The target was a pentapeptide repeat-containing protein from Nostoc sp.: MPANLSNADLSYSIMTNTNLVGAFYNSETIFPNGTDLSKAIYLDSGANLSNIFFTKINLSRVNLSNTNLSNSILKYIDLSYANLSNANLTNANLEGAILDGANLEGAIFCTTIMPNGSVRNN

The starting design was an 85-residue minibinder: MSREELIELAEYLIKKFKEAEEFMKENGIIFIDAEYFIENLEAIKEKVKNGEEVTEDELKFVDIARDVIDEGSPTVEEIKRKKEQ

Structure prediction before any mutation:
């Protein structure tokens, strides 16, 4: 599975030839100078993650508060205990997603397909 | 599964991920982890071609990749249906 580098301090790591394809990181992650992040994925509070097809990956416990997830395909994704407070889930497809323990306070549901396949509007 | 079958399966899955990524891109959708699967499948394929042993974790990765393609196929078909006029 892709590496979760959220909040990691890698400033003293040797990253030469490290493959970061599909690794995800946030604003708290610290990389050595010159690290190539062109194929890494930024996932943090406030991020614009609209129109993205997420496959069956594990995003449990990640902070996605205040994110724009509109029109994104999140089928079967593990979002258990994730912070989705105030996220925009307009037209998002969460069919089969795992939301156990996730924080959904203030999230926007408009034509959102929920894990059980039902459509939810705020 | 024989070495030849594993190479064929990896090649098949790489093709499917590339096709899905291109299709999603044409429809304004980013397939966020497509390259992750493609690069790891290519690495596994190269190991097998070089006569190297594949770990149990690498075999599980191939199974996961197959599941991702299988579970994503209905989504691709839904987008195609909506776009056809």
């Amino acid at each position: 599975m892709p590496a979760n580098l959220s909040n990691a301090d890698l400033s003293y790591s040797i990253m030469t030839n490290t493959n970061l394809v599909g690794a995800f990181y946030n604003s708290e992650t610290i990389f050595p100078n010159g690290t190539d992040l062109s194929k890494a994925i930024y996932l943090d509070s406030g991020a614009n993650l609209s129109n993205i097809f997420f496959t069956k990956i594990n995003l449990s416990r990640v902070n996605l508060s205040n994110t724009n997830l509109s029109n994104s395909i999140l089928k079967y994704i593990d979002l258990s205990y994730a912070n989705l407070s105030n996220a925009n889930l307009t037209n998002a497809n969460l069919e089969g997603a795992i939301l156990d323990g996730a924080n959904l306070e203030g999230a926007i549901f408009c034509t959102t397909i929920m894990p059980n396949g039902s459509v939810r509007n705020n | 599964m024989s070495r030849e079958e594993l190479i064929e399966l990896a090649e098949y899955l790489i093709k499917k991920f590339k096709e899905a990524e291109e299709f999603m891109k044409e429809n304004g959708i980013i397939f966020i982890d497509a390259e992750y699967f493609i690069e790891n499948l290519e690495a596994i394929k190269e190991k097998v071609k070089n006569g190297e042993e594949v770990t149990e974790d690498e075999l599980k990765f191939v199974d996961i990749a197959r599941d991702v393609i299988d579970e994503g196929s209905p989504t691709v078909e839904e987008i195609k249906r909506k776009k056809e006029q």

The site lay in the target's loops. A binder loop ran alongside target residues Asn51 to Phe54, making backbone hydrogen bonds, while the binder's Met24, Ile29 and Phe31 gathered around target Phe53. The binder's second helix faced target Met1, Pro2, Val21 and Lys39, and its third helix met target Thr55, Lys56, Ile73 and Lys75. Every structure and effect on binding described here was computed, not measured in a laboratory.

In the first trial, the predicted affinity of the p.Ile30Asn/p.Phe31Thr/p.Glu35Asp/p.Glu53Pro variant decreased sharply from that of the start. Binder Phe31 had rested against target Phe53 and Thr55, and binder Glu35 had formed a salt bridge with target Lys39. Shorter side chains may have compromised both, but the variant could not be placed reliably, and the start remained the current lead.

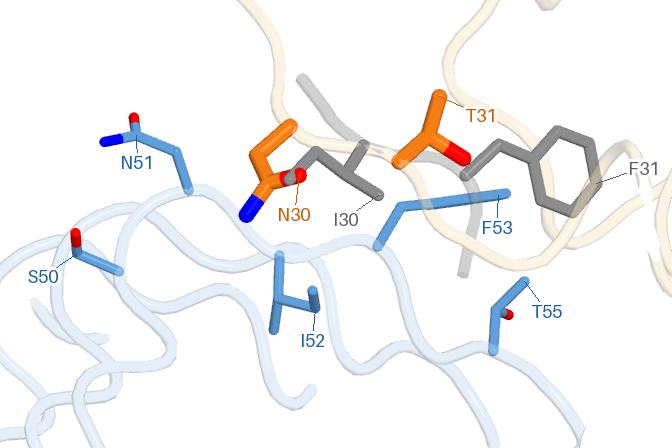
The p.Ile30Asn/p.Phe31Thr mutations near target Asn51, Ile52, Phe53 and Thr55, with old side chains gray, new ones orange and target residues blue. The close-ups each come from a single predicted structure, whose polar contacts are dashed; the text goes by what most predictions agree on, which may be fewer bonds.

The p.Ile30Asn/p.Asp33Leu/p.Glu39Val/p.Asn40Asp variant was modelled as an affinity-enhancing change and became the current lead. On the second helix, Asp33 had hydrogen-bonded to target Thr55, whereas Leu33 settled among target Pro2, Ile41, Phe54 and Ile57. Binder Asn30 kept the backbone bonds, and Val39 gave up polar links to target Asn19 and Lys39. Covering a hydrophobic patch plausibly outweighed those losses, though no mutation was tested alone.

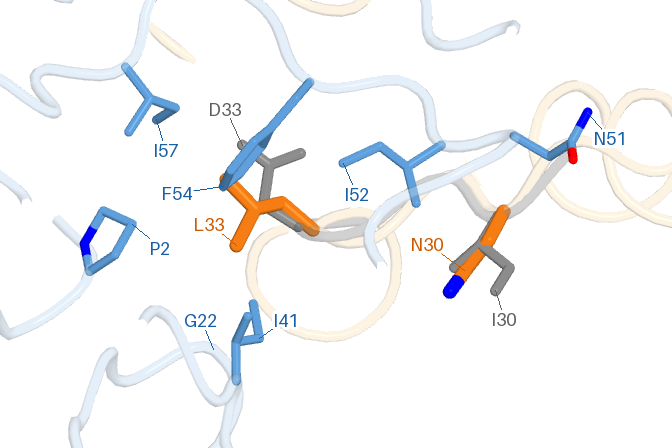
The p.Asp33Leu/p.Ile30Asn mutations with target Pro2, Ile41, Asn51, Ile52, Phe54 and Ile57.

Swapping in p.Ile29Phe/p.Ala34Leu/p.Tyr36Gly/p.Thr75Val left a far weaker predicted binder. In the current lead, Ile29 and Thr75 both touched target Phe53, Tyr36 lay against the target's N-terminus, and Ala34 had no lasting contact. No dependable complex emerged to show which mutation mattered.

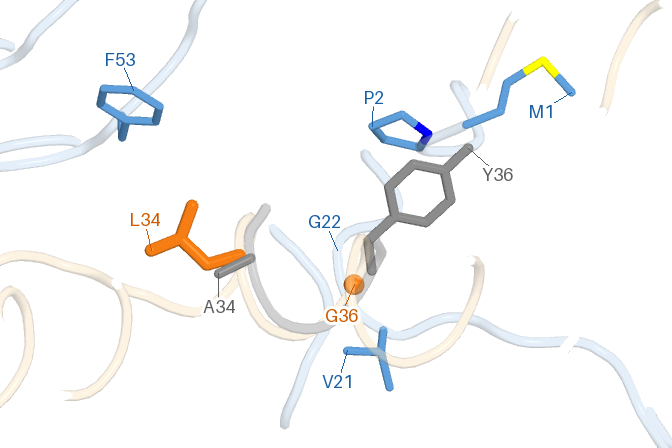
The p.Tyr36Gly/p.Ala34Leu mutations with target Met1, Pro2, Val21, Gly22 and Phe53.

For p.Ile29Tyr, computed binding weakened relative to the current lead. The loop isoleucine had contacted target Asn51, Ile52 and Phe53; tyrosine kept Asn51 but exchanged the other two for target Ile73. Binder Glu71 also lost its salt bridge to target Lys75. The compact aliphatic side chain probably fitted this spot better.

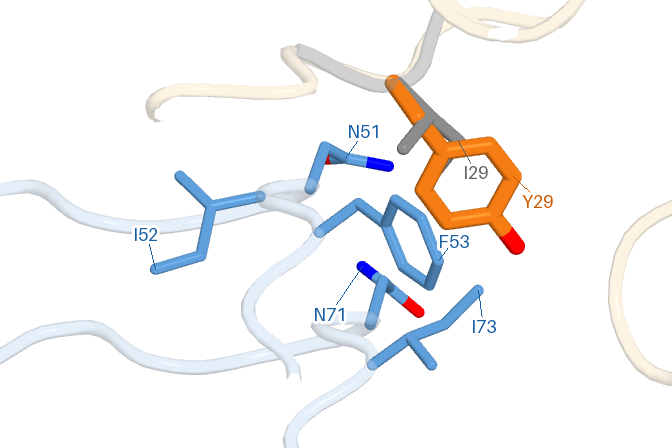
The p.Ile29Tyr mutation with target Asn51, Ile52, Phe53 and Ile73.

For p.Ile32Trp/p.Glu35Pro/p.Glu71Asp, the model expected binding to fall. In the binder's loop, Trp32 spread over more of the target than isoleucine had, but lost the backbone bond to target Phe53. Binder Pro35 could not pair with target Lys39, and Asp71 switched its salt bridge from target Lys75 to Lys56. Broader contact at one position did not ensure a better design.

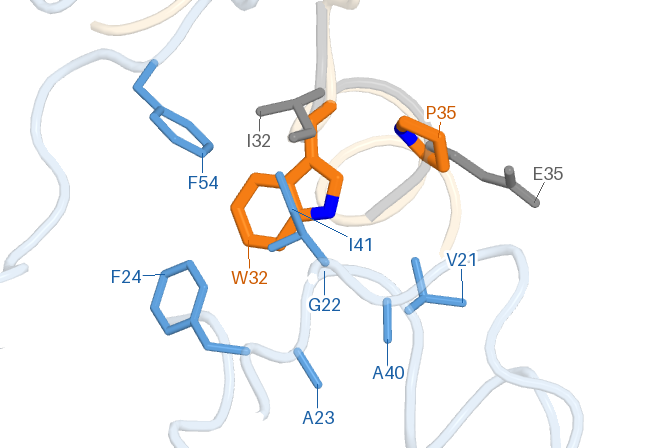
The p.Ile32Trp/p.Glu35Pro mutations with target Val21, Phe24, Ile41 and Phe54.

The p.Phe31Leu/p.Tyr36Arg/p.Glu71Leu variant's predicted affinity decreased. Binder Leu31 still met target Phe53, and Arg36 replaced tyrosine's hydrogen bond to target Met1 with bonds to target Asn19 and Val21. Binder Leu71, however, forfeited the salt bridge to target Lys75, and an uncharged residue may have been a poor match for that lysine-bearing edge.

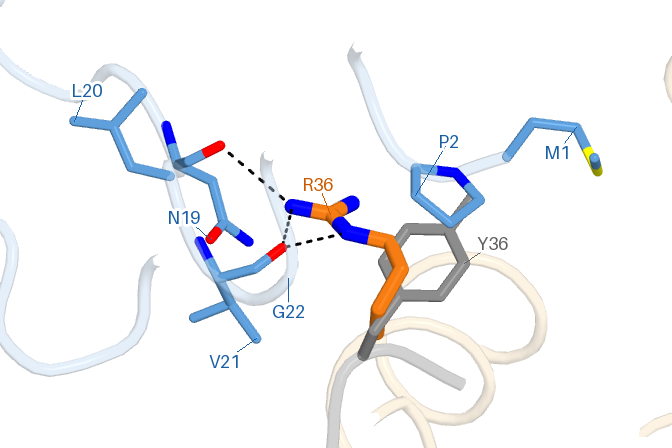
The p.Tyr36Arg mutation with target Met1, Pro2, Asn19 and Val21.

The p.Met24Leu mutation was computed to be an affinity-reducing change. Either residue reached target Phe53 from the first helix, so the local contacts did not explain the result. Farther away, binder Glu71 lost its hold on target Thr55 and Lys75, perhaps because branched leucine seated the binder differently from flexible methionine.

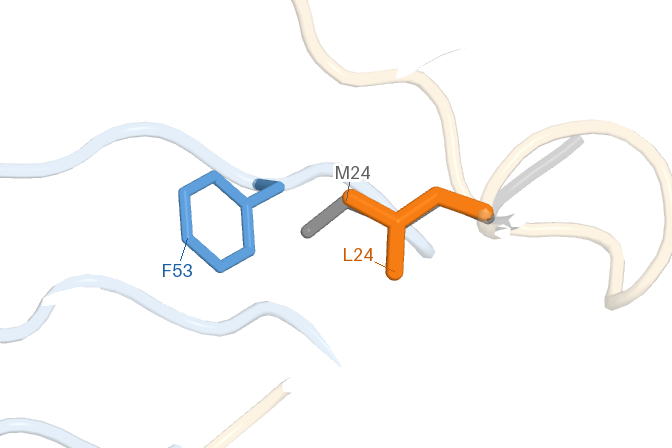
The p.Met24Leu mutation beside target Phe53.

Introducing p.Asn30Gly left a weaker predicted binder. The loop's backbone bonds to target Asn51 and Phe53 survived, but this position no longer touched target Ile52, and binder Leu33 parted from target Ile41. Glycine may have made the loop more mobile and so costlier to hold in place.

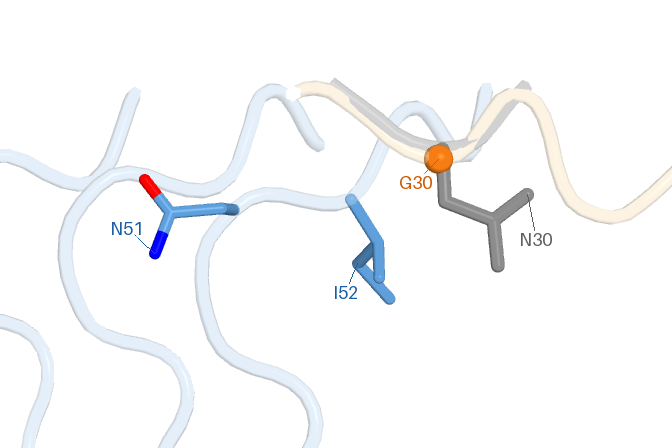
The p.Asn30Gly mutation beside target Asn51 and Ile52.

With p.Ile32Leu/p.Phe61Tyr/p.Gly72Ala, modelled binding improved, and all three mutations were carried forward. Binder Leu32 retained isoleucine's contacts with target Ile41, Phe53 and Phe54 and added target Ile52. On the third helix, Ala72 pressed against target Phe53, which glycine had only grazed, and Tyr61 just reached target Met1. These modest additions seemed to tighten the hydrophobic fit, although their separate shares were unknown.

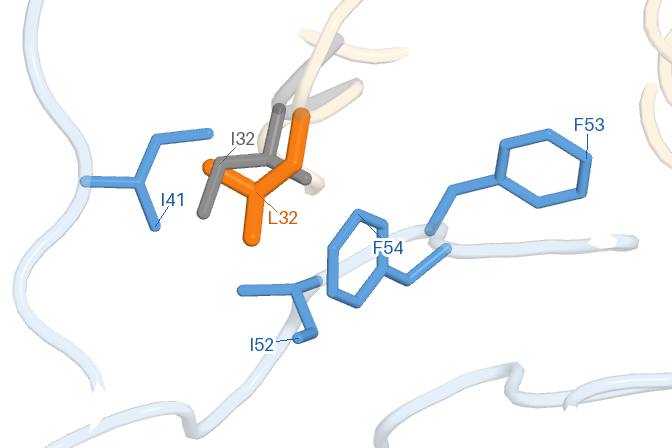
The p.Ile32Leu mutation with target Ile41, Ile52, Phe53 and Phe54.

For p.Gly28His/p.Asn30Leu/p.Leu32Phe/p.Glu71Phe, the model expected binding to fall steeply. Three mutations altered the loop that paired with the target's backbone, and the fourth removed the charge facing target Lys75. Crowding and a lost salt bridge were plausible causes, but the new arrangement was too uncertain to interpret.

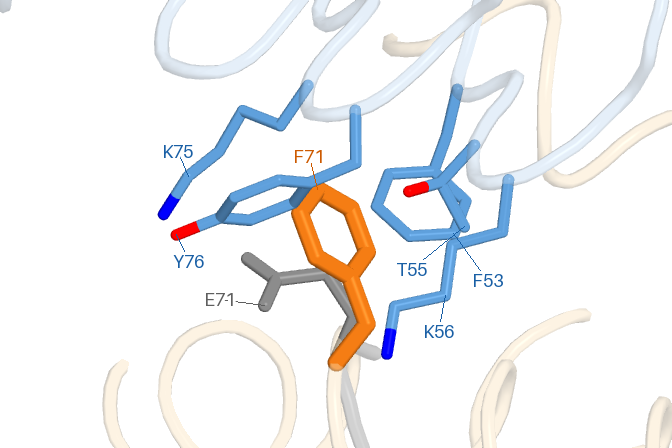
The p.Glu71Phe mutation, laid onto the earlier design's pose, with target Thr55, Lys56, Lys75 and Tyr76.

The p.Phe31Leu/p.Glu35Asp/p.Asp67Asn variant's computed affinity decreased greatly. The original residues had met target Phe53, Lys39 and Lys56, respectively, and their replacements could not be located with confidence. Losing a ring, shortening one acid and neutralizing another could each have contributed.

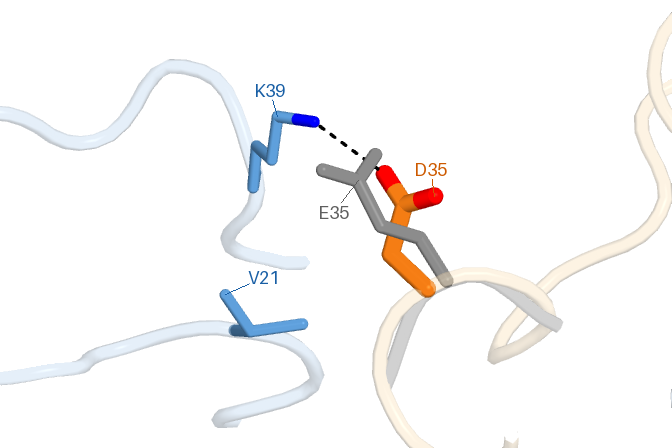
The p.Glu35Asp mutation beside target Val21 and Lys39.

The p.Phe31Thr/p.Ile64Gln/p.Asp67Glu variant was predicted to be a strongly affinity-reducing change. Polar side chains replaced hydrophobic ones that had covered target Phe53 and Met1, and the acid beside target Lys56 grew longer. No trustworthy binding geometry resulted, so lost hydrophobic contact remained only a possible explanation.

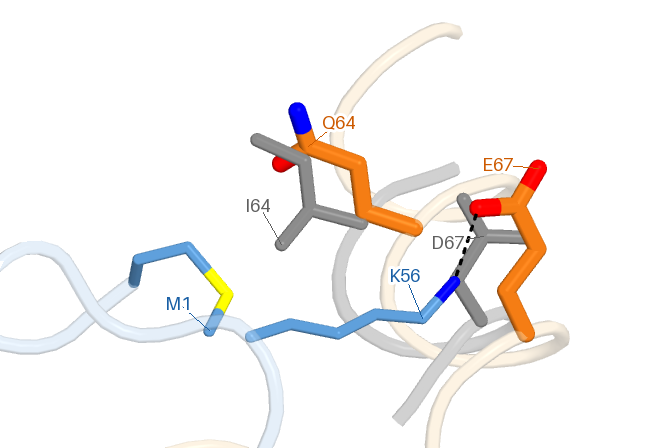
The p.Asp67Glu/p.Ile64Gln mutations beside target Met1 and Lys56.

Swapping in p.Ile29Thr/p.Leu32Ile/p.Asp67Tyr left a much weaker binder in the prediction. Binder Thr29 still touched target Ile52 and Phe53, and Tyr67 added a hydrogen bond to target Lys56, but Ile32 lost target Ile52 and the backbone bond to target Phe53. Since earlier leads had carried Ile32, these contacts hardly accounted for so large a drop.

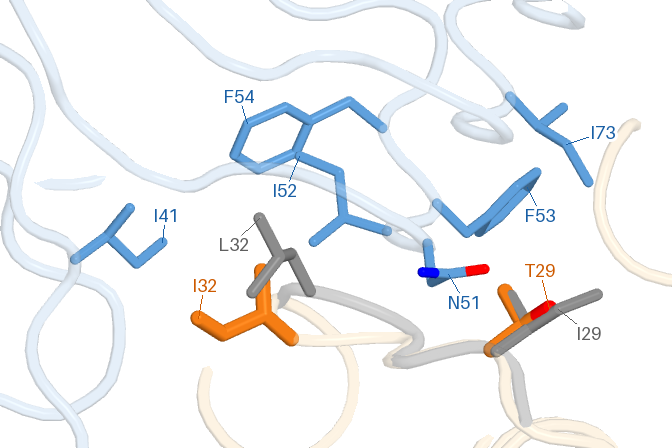
The p.Leu32Ile/p.Ile29Thr mutations with target Ile41, Ile52, Phe53 and Phe54.

With p.Tyr36Gly alone, predicted binding improved, making this variant the current lead. The tyrosine had hydrogen-bonded to the backbone of target Met1 and leaned on target Pro2, Val21 and Gly22; glycine merely brushed the latter two. Binder Phe37 now reached target Pro2 and binder Glu78 paired with target Lys75, although Leu32 lost its backbone bond. Removing the ring may have let the helices settle more favorably. The same mutation had appeared in the third trial, whose poor result evidently could not be assigned to each of its parts.

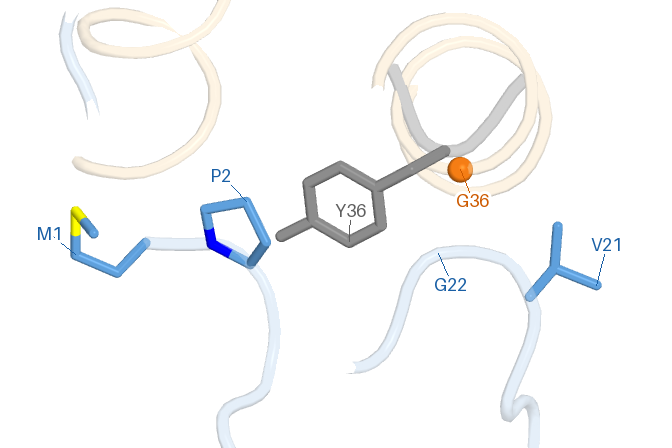
The p.Tyr36Gly mutation with target Met1, Pro2, Val21 and Gly22.

For p.Ala34Leu, the model expected binding to fall a long way. Neither residue made a persistent target contact, so the interface offered no explanation. A larger side chain on the second helix may have disturbed the binder's own fold, which could also have hurt the third trial.

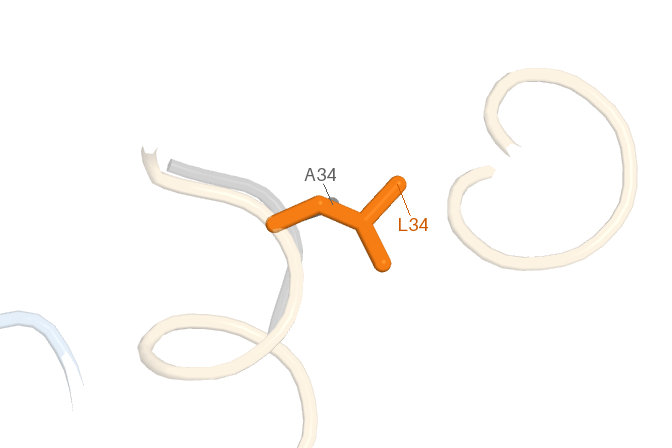
The p.Ala34Leu mutation, with no target residue close enough to be drawn.

The p.Ile29Tyr/p.Ile64His/p.Asp67Glu variant's predicted affinity was roughly maintained, and the current lead was kept. Binder Tyr29 again left target Ile52 and Phe53, and Glu67 only skimmed target Lys56. Binder His64 preserved isoleucine's contact with target Met1 and added hydrogen bonds to the target backbone at Met1 and Lys56, possibly offsetting the cost of the tyrosine.

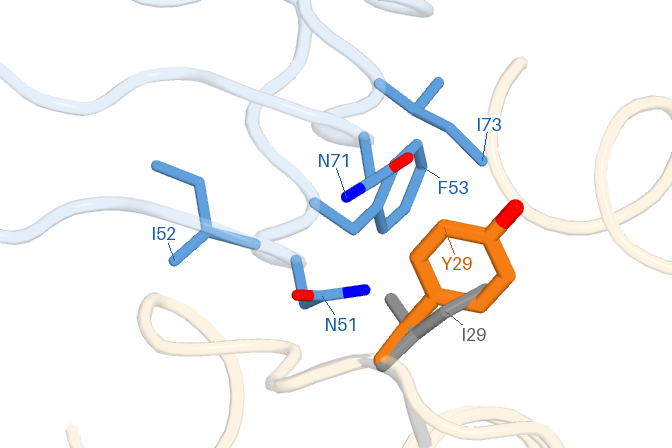
The p.Ile29Tyr mutation with target Asn51, Ile52, Phe53 and Ile73.

The p.Leu32Arg/p.Glu35Tyr/p.Phe37Trp/p.Ile64Val variant was modelled as a severely affinity-reducing change. Binder Arg32 abandoned target Ile52 and Phe54, Tyr35 lacked the salt bridge to target Lys39, and Trp37 and Val64 largely withdrew from the target's N-terminus. A charge in the hydrophobic center was one likely liability among several.

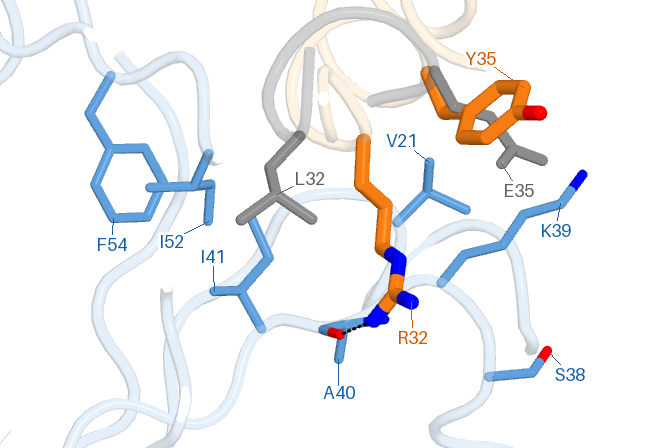
The p.Leu32Arg/p.Glu35Tyr mutations with target Lys39, Ala40, Ile41, Ile52 and Phe54.

Introducing p.Phe31Tyr/p.Asp40Leu/p.Val68Tyr/p.Thr75Met left a far weaker predicted binder. Binder Tyr31 stayed on target Phe53, and position 40 remained out of steady contact. On the third helix, Tyr68 traded target Thr55 for Lys56 and Ile57, while Met75 extended to target Lys75, which lost its salt bridges to binder Glu71 and Glu78. The added bulk may have displaced those pairs.

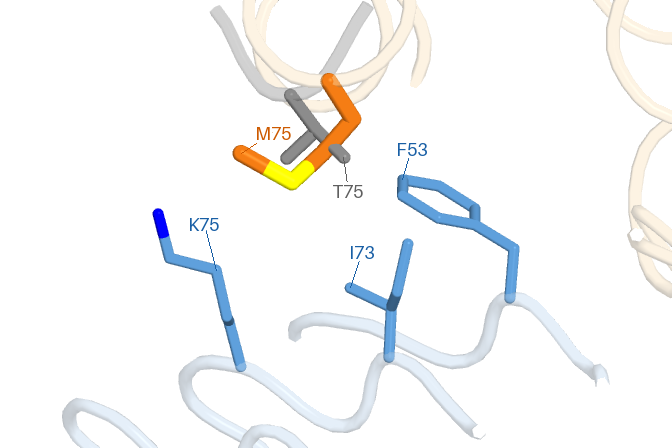
The p.Thr75Met mutation with target Phe53, Ile73 and Lys75.

The best design overall came from the fourteenth trial and was predicted to bind far better than the start. It combined p.Ile30Asn/p.Ile32Leu/p.Asp33Leu/p.Tyr36Gly/p.Glu39Val/p.Asn40Asp/p.Phe61Tyr/p.Gly72Ala in this sequence: MSREELIELAEYLIKKFKEAEEFMKENGINFLLAEGFIVDLEAIKEKVKNGEEVTEDELKYVDIARDVIDEASPTVEEIKRKKEQ

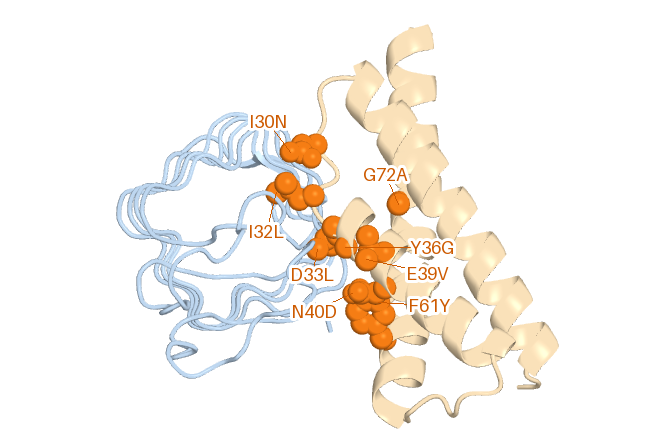
The final complex, with the target pale blue, the binder pale orange and side chains that differ from the start as orange spheres.

Taken together, the predictions favored a hydrophobic center. Binder Met24, Ile29, Phe31, Ala72 and Thr75 surrounded target Phe53, leucines at 32 and 33 covered the patch around target Phe54, and binder Asn30 supplied backbone pairing. At the edges, they favored acids facing lysines, with binder Glu35 at target Lys39 and binder Glu71 and Glu78 at target Lys75, although that evidence came from combined mutations and indirect shifts. Small residues were preferred at binder positions 34 and 36, with Phe37, Tyr61 and Ile64 covering the target's N-terminus. Single mutations argued against leucine at 24 or 34, tyrosine at 29 and glycine at 30. Combined ones argued, less decisively, against replacing Phe31, putting an aromatic or charged residue at 32, or enlarging positions 68 and 75.